Point mutations in a nanobody modelled against an ArsR-type domain

The starting design was a nanobody (VHH) that lay against helices, strands and a loop of an HTH arsR-type domain-containing protein from Caldisericota. All structures and binding outcomes here came from computation, not experiment. Residues are numbered sequentially along each chain, without an antibody numbering scheme.

Target: MKEAKEVFNVLSSELSIRILRLVVGRGEPVCVCEFATALERPSYEISKSLKQLRKISFLCSKRRGKYNYYSVQKINDAAKAVVFDVVAKLKDEIFKEDLNRFVKEVCSVKKR

Starting nanobody: QVQLQESGGGLVQAGGSLRLSCAASGRTAGIRQMGWYRQAPGKERELVATILPYGDTVYADSVRGRFTIARDNAKNTVYLQMNSLNPEDTAVYYCNARANEDGEFEIYDYWGQGTQVTVSS

Modelled complex:
């Protein structure tokens, strides 16, 4: 019960849901600056929500060069997988707007 | 480890239509996004359309309403239906596939060789 309560507490935040929807819908690691631009929110609010999402093991992070990148955590838990599927299917217009803003913003994130 | 094979380019009159196809082969399990970019002479390569893993699509403003991207996940193939073509659409069109694994941070970016689309007036 305690872990489920924490998950739903984190997911009660509109910002946390928008962050998850963006990362899941994008399918690639995202840095704080990209979140801030896409979601039109200050970086400090983004960072707070990212910390909460990491705490419940929905996201993981890695520093690459100057930036911290966030990716969907490897999920071995069927209940979390269902939650991610639900989030990925949210159709509110704000999520489409977030993705459009994201795609138009370019951070130097690729290595080859 | 991913190969992209483009087809469908060519010469078309203004107002006409073309359909581009791009089939991915090799290690395709990690492919998240597929899409199309284009590069006209003297210009930088620009995004035309992309389709994301859960079906969301994003289009460049210049093609919105005229082009449609679709993906057949079973065949790992992406299509670009190009309608109402005008000479400004003349470019080399490149298929792109981007791959990533959950919990990983490496993005693998694969490109086709390009297919020429020429729209005559």
């Amino acid at each position: 019960m305690k872990e489920a309560k924490e998950v739903f507490n984190v997911l009660s935040s509109e910002l946390s849901i928008r962050i998850l929807r963006l990362v899941v819908g994008r399918g690639e690691p995202v840095c704080v600056c990209e979140f801030a631009t896409a979601l039109e929110r200050p970086s400090y609010e983004i960072s707070k929500s990212l910390k909460q999402l990491r705490k419940i093991s929905f996201l993981c992070s890695k520093r690459r060069g100057k930036y911290n990148y966030y990716s969907v955590q490897k999920i071995n838990d069927a209940a979390k997988a269902v939650v991610f599927d639900v989030v990925a299917k949210l159709k509110d217009e704000i999520f489409k707007e977030d993705l459009n803003r994201f795609v138009k913003e370019v951070c130097s994130v690729k290595k080859r | 480890q991913v190969q992209l094979q483009e087809s469908g380019g060519g010469l078309v009159q203004a107002g006409g239509s073309l359909r581009l196809s791009c089939a991915a082969s090799g290690r395709t399990a990690g492919i998240r996004q597929m899409g199309w970019y284009r590069q006209a002479p003297g210009k930088e390569r620009e995004l035309v359309a992309t389709i994301l893993p859960y079906g969301d699509t994003v289009y460049a403003d210049s093609v919105r309403g005229r082009f449609t991207i679709a993906r057949d996940n079973a065949k790992n193939t992406v299509y670009l239906q190009m309608n109402s073509l005008n000479p400004e659409d003349t470019a080399v069109y490149y298929c792109n596939a981007r791959a990533n694994e959950d919990g990983e941070f490496e993005i693998y970016d694969y490109w086709g060789q390009g297919t020429q689309v020429t729209v005559s007036s």

CDR2 rested on the target's helices, CDR1 met the loop around target Glu28, and CDR3 reached across the strands. Each step tested one nanobody mutation against the baseline, the best design up to that point.

The first step, D56N, altered CDR2 Asp56, which formed a salt bridge with target Arg21 and touched Leu99. Predicted affinity was much lower, and no reliable pose emerged. Asparagine is similar in size but neutral, suggesting that the charge mattered.

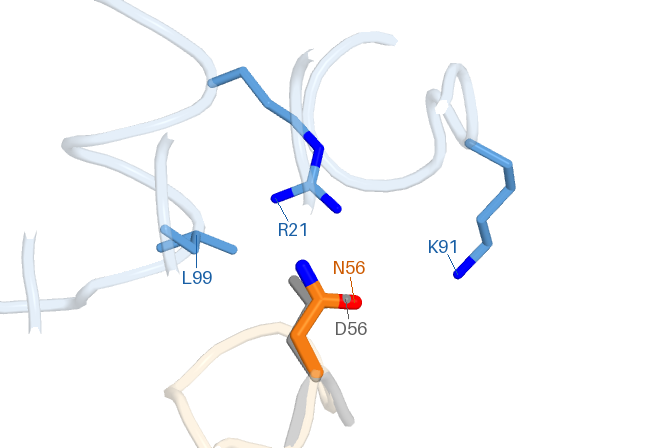
D56N overlaid on the baseline pose near target Arg21 and Leu99, with the old side chain gray, the new one orange and target residues blue. In every panel, a dashed line is a polar contact in that particular model; a bond that most other predictions lack is treated as absent in the text.

G103T replaced a CDR3 glycine whose backbone hydrogen-bonded to that of target Val72. The modelled interface deteriorated sharply, leaving the nanobody's placement uncertain. A branched side chain may have restricted the loop's conformation.

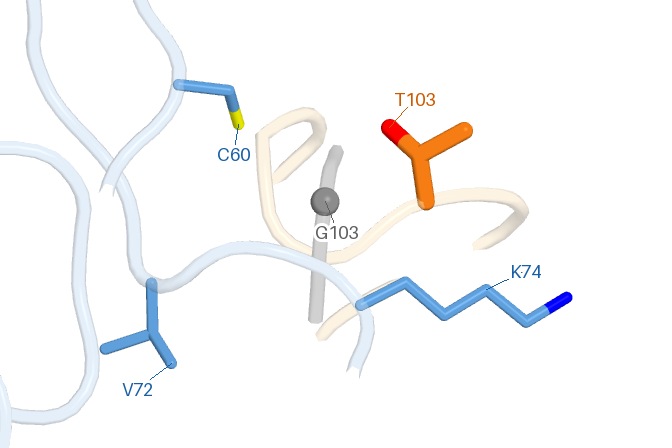
G103T overlaid on the baseline pose near target Cys60 and Val72.

In CDR1, Q33F changed a glutamine that hydrogen-bonded to target Arg26, including its backbone, and to Glu28. The mutation was predicted to be strongly deleterious and gave no dependable pose. Phenylalanine cannot form those bonds and was probably too bulky for this polar site.

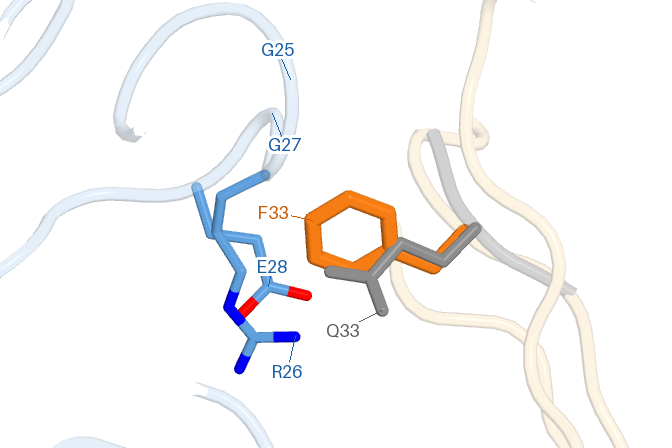
Q33F overlaid on the baseline pose near target Arg26 and Glu28.

L52D put a carboxylate in CDR2, where leucine had rested on target Gly25 and Leu99. Predicted affinity was lower, and the complex could not be modelled with confidence. Burying a charge against nonpolar surface was the likely cost.

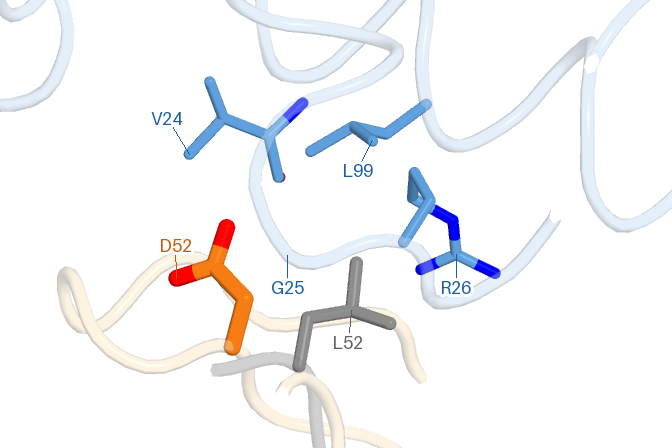
L52D beside target Gly25 and Leu99.

E106A shortened CDR3 Glu106, the salt-bridge partner of target Arg64. The modelled interface deteriorated greatly, with no trustworthy pose. Loss of the ion pair may have contributed, as may a change in the loop's shape.

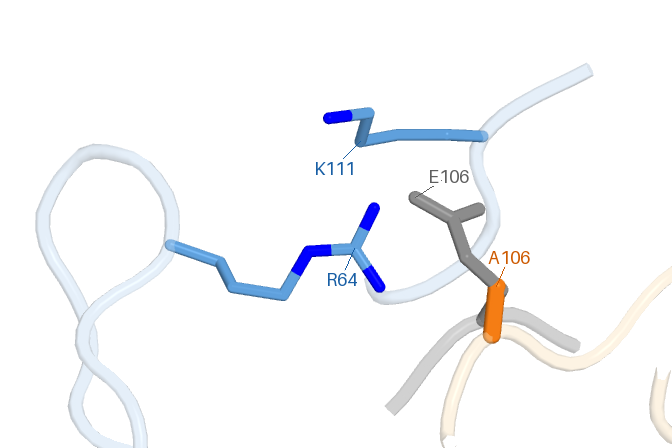
E106A overlaid on the baseline pose near target Arg64.

L52V placed a smaller, branched residue at the leucine contacting target Gly25 and Leu99. Predicted affinity was higher, and this variant became the baseline. Val52 kept the Gly25 contact as the pose shifted, and nanobody Tyr54 gained a hydrogen bond to target Asp85 and contact with Lys89. Nanobody Gln33 lost its bonds to the target's Arg26 and Glu28 side chains, and framework Asp61 its salt bridge to target Lys104. A compact nonpolar residue may have let CDR2 settle better.

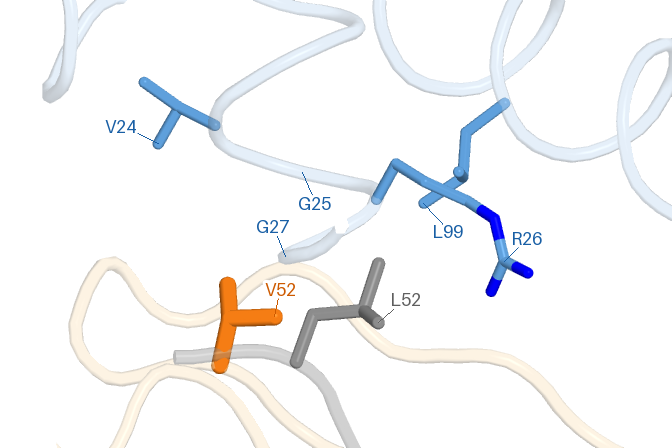
L52V beside target Gly25, Arg26 and Leu99.

F105I replaced the CDR3 ring that lay against target Pro29, Cys60, Ser61, Lys62, Tyr69, Tyr70 and Ser71. The mutation was predicted to be deleterious. Isoleucine touched target Arg64 but no longer reached Cys60, Ser61, Tyr70 or Ser71, and the loop's backbone bond to target Val72 disappeared. It was probably too small for this broad site.

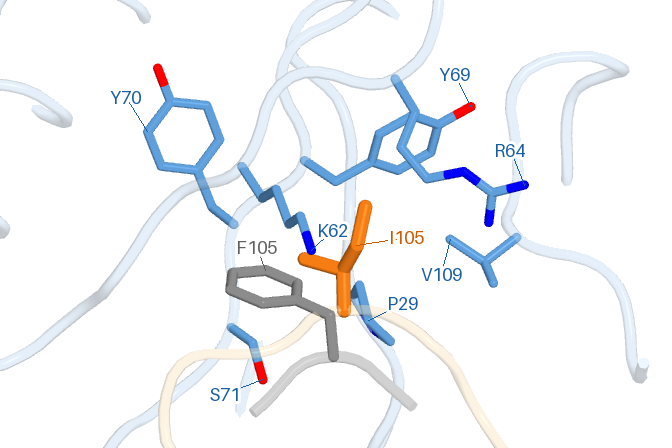
F105I among target Pro29, Lys62, Arg64 and Tyr69.

R32V changed a CDR1 arginine that leaned on target Gly27. Predicted affinity was far lower, and no convincing pose was found. That modest contact did not explain so large an effect.

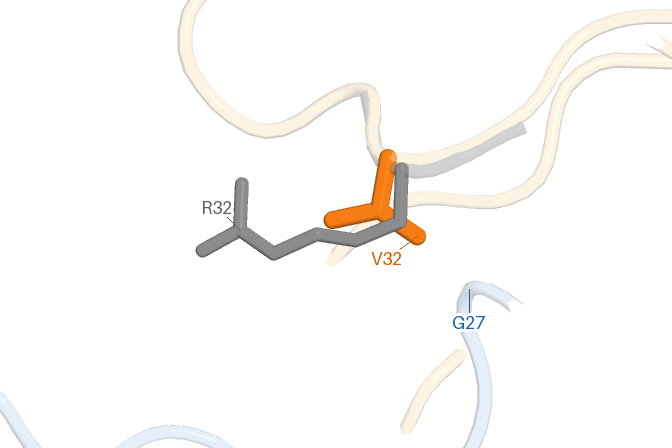
R32V overlaid on the baseline pose near target Gly27.

Y54R exchanged the CDR2 tyrosine that touched target Val24, Ala88 and Lys89 and hydrogen-bonded to Asp85. The modelled interface deteriorated severely, and the binding position became unclear. A positive charge may have been unwelcome near target Arg21 and Lys89.

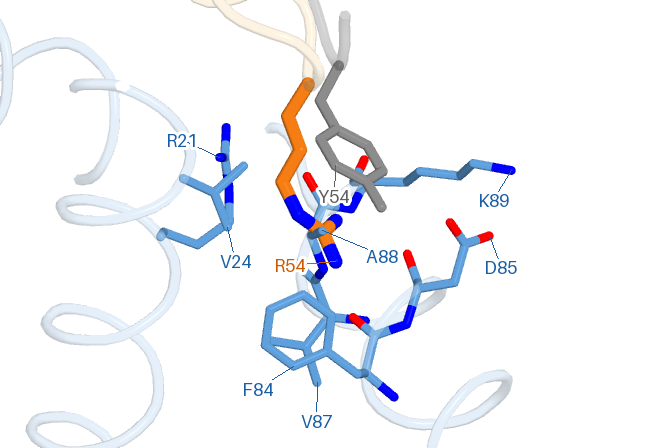
Y54R overlaid on the baseline pose near target Arg21, Val24, Asp85 and Lys89.

F105M put a flexible chain in place of the ring spanning target Pro29 and the strands. Predicted affinity was lower. Methionine retained most of the ring's partners but lost target Tyr70, while CDR3 lost its contacts with target Val72 and Lys74. It presumably fitted less snugly than a flat, rigid ring.

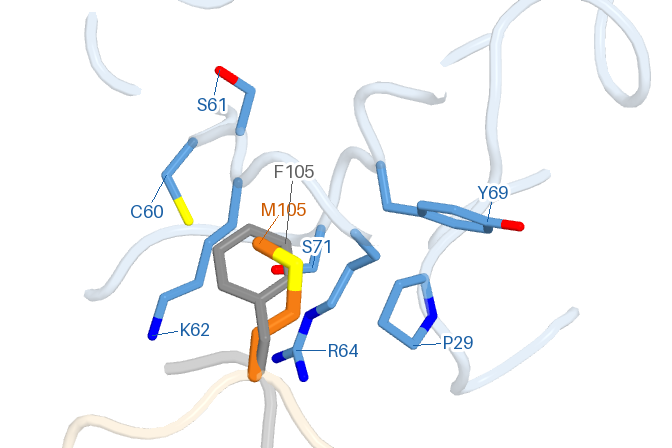
F105M among target Pro29, Cys60, Lys62 and Tyr69.

D56Y replaced the aspartate that paired with target Arg21 and now also touched Gly25. It was predicted to be highly deleterious, and the pose was unreliable. Tyrosine, like asparagine, lacks the negative charge, again pointing to the salt bridge.

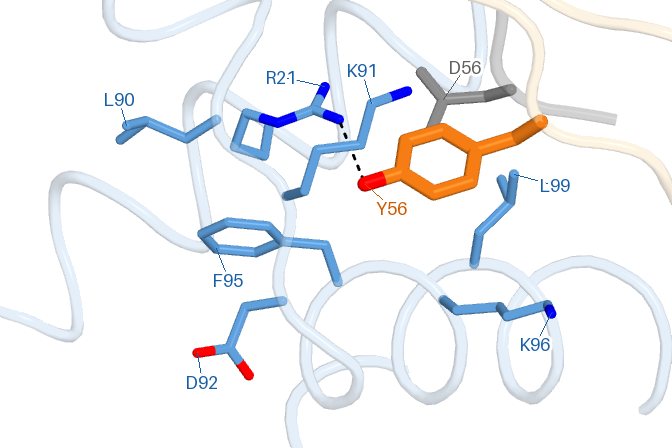
D56Y beside target Arg21, Phe95 and Leu99.

F105W enlarged the aromatic side chain lying between target Pro29 and the strands. The modelled interface improved, and the mutation joined L52V in the baseline. Tryptophan kept the same packing partners, probably covering them more fully. Nanobody Glu106 regained its salt bridge to target Arg64, which had lapsed, and Tyr54 reached target Phe84. The Val72 and Lys74 contacts were lost here too, so their loss was unlikely to explain the other results at position 105.

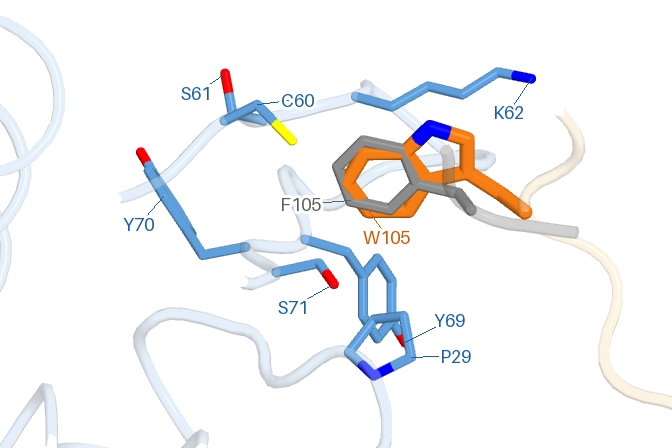
F105W among target Pro29, Cys60, Lys62, Tyr69 and Tyr70.

R98K altered the CDR3 arginine that formed a salt bridge with target Glu28 and sat near the like charge of Arg112. Predicted affinity was lower. Lysine still touched Glu28 but lost the bridge, and new contacts from nanobody Arg32 to target Gly27 and Ser71 did not compensate. Arginine's longer reach and forked tip probably suited the carboxylate better.

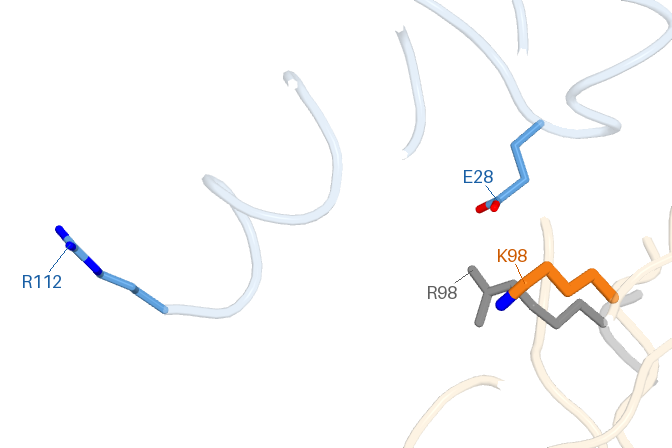
R98K beside target Glu28 and Arg112.

Y54I removed the ring that contacted target Val24, Phe84, Ala88 and Lys89, along with its hydrogen bond to Asp85. The mutation was predicted to be beneficial and was carried forward. The pose shifted, bringing Ile54 against target Arg21 and Gly25, with a backbone hydrogen bond to Gly25. Nanobody Arg32 engaged target Gly27 and Glu28, while Gln33 lost its bond to the target's Arg26 backbone. The smaller side chain may have allowed a closer approach to the helix.

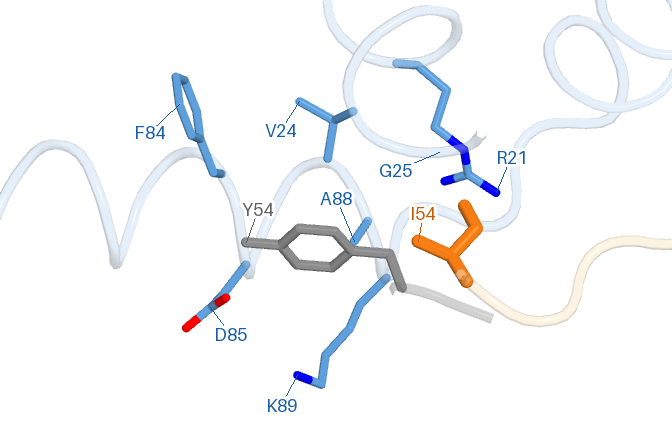
Y54I beside target Arg21, Val24, Gly25 and Ala88.

I54E introduced an acid where isoleucine met target Arg21 and Gly25. The modelled interface deteriorated markedly. Glutamate touched only target Val24, forming neither a salt bridge with Arg21 nor the backbone bond, and nanobody Arg32 lost part of its hold on the target loop. Together with Y54R, this suggested that the site disfavored either charge.

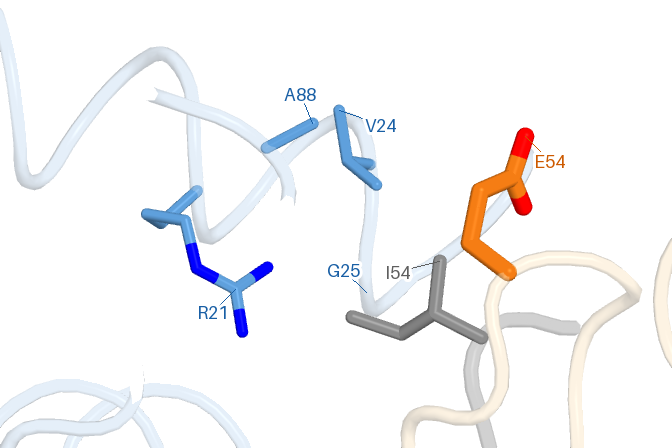
I54E beside target Arg21, Val24 and Gly25.

E106I replaced the glutamate paired with target Arg64 with a branched hydrophobic residue. It was predicted to be neutral, and the baseline was retained. Ile106 made no persistent target contact, so the salt bridge appeared dispensable here. The contrast with E106A could reflect side-chain shape or the intervening mutations.

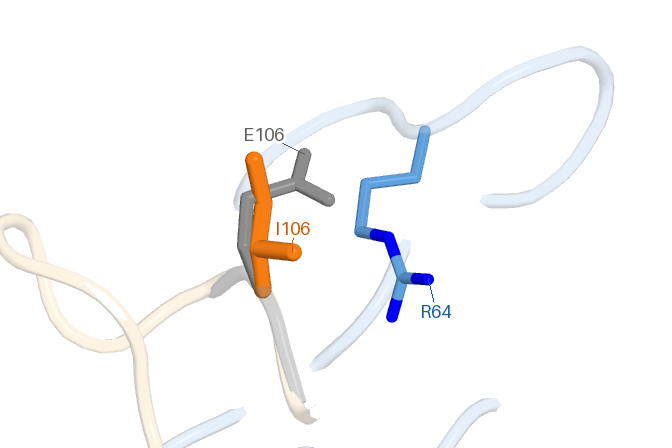
E106I beside target Arg64.

The best design combined L52V, Y54I and F105W. Its interface was modelled with confidence, and its predicted affinity was far higher than at the start.

Final nanobody: QVQLQESGGGLVQAGGSLRLSCAASGRTAGIRQMGWYRQAPGKERELVATIVPIGDTVYADSVRGRFTIARDNAKNTVYLQMNSLNPEDTAVYYCNARANEDGEWEIYDYWGQGTQVTVSS

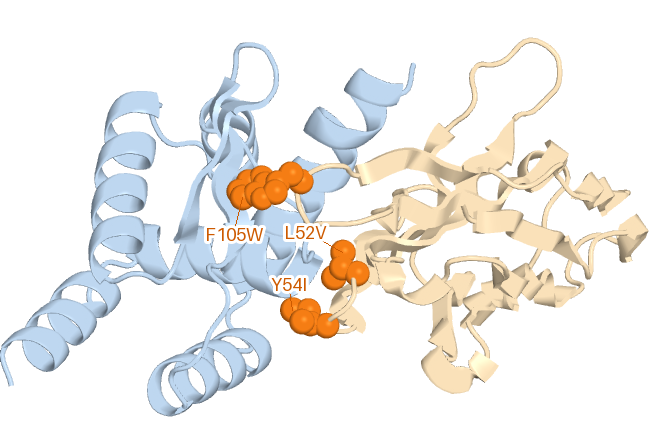
The final complex, with the target pale blue, the nanobody pale orange and the mutated side chains as orange spheres.

Against this target, the predictions favored a large aromatic residue at nanobody position 105, best as tryptophan, to cover target Pro29 and the strands. They favored compact, branched hydrophobic residues at nanobody positions 52 and 54 near target Gly25, along with Asp56 facing target Arg21 and Arg98 facing target Glu28. Nanobody Arg32, Gln33 and Gly103 were best left alone, though each was tested with only one replacement, and position 106 accepted glutamate or isoleucine. The predictions argued against an acid at 52, either charge at 54, neutral residues at 56, lysine at 98, nonaromatic residues at 105 and, in the starting design, alanine at 106.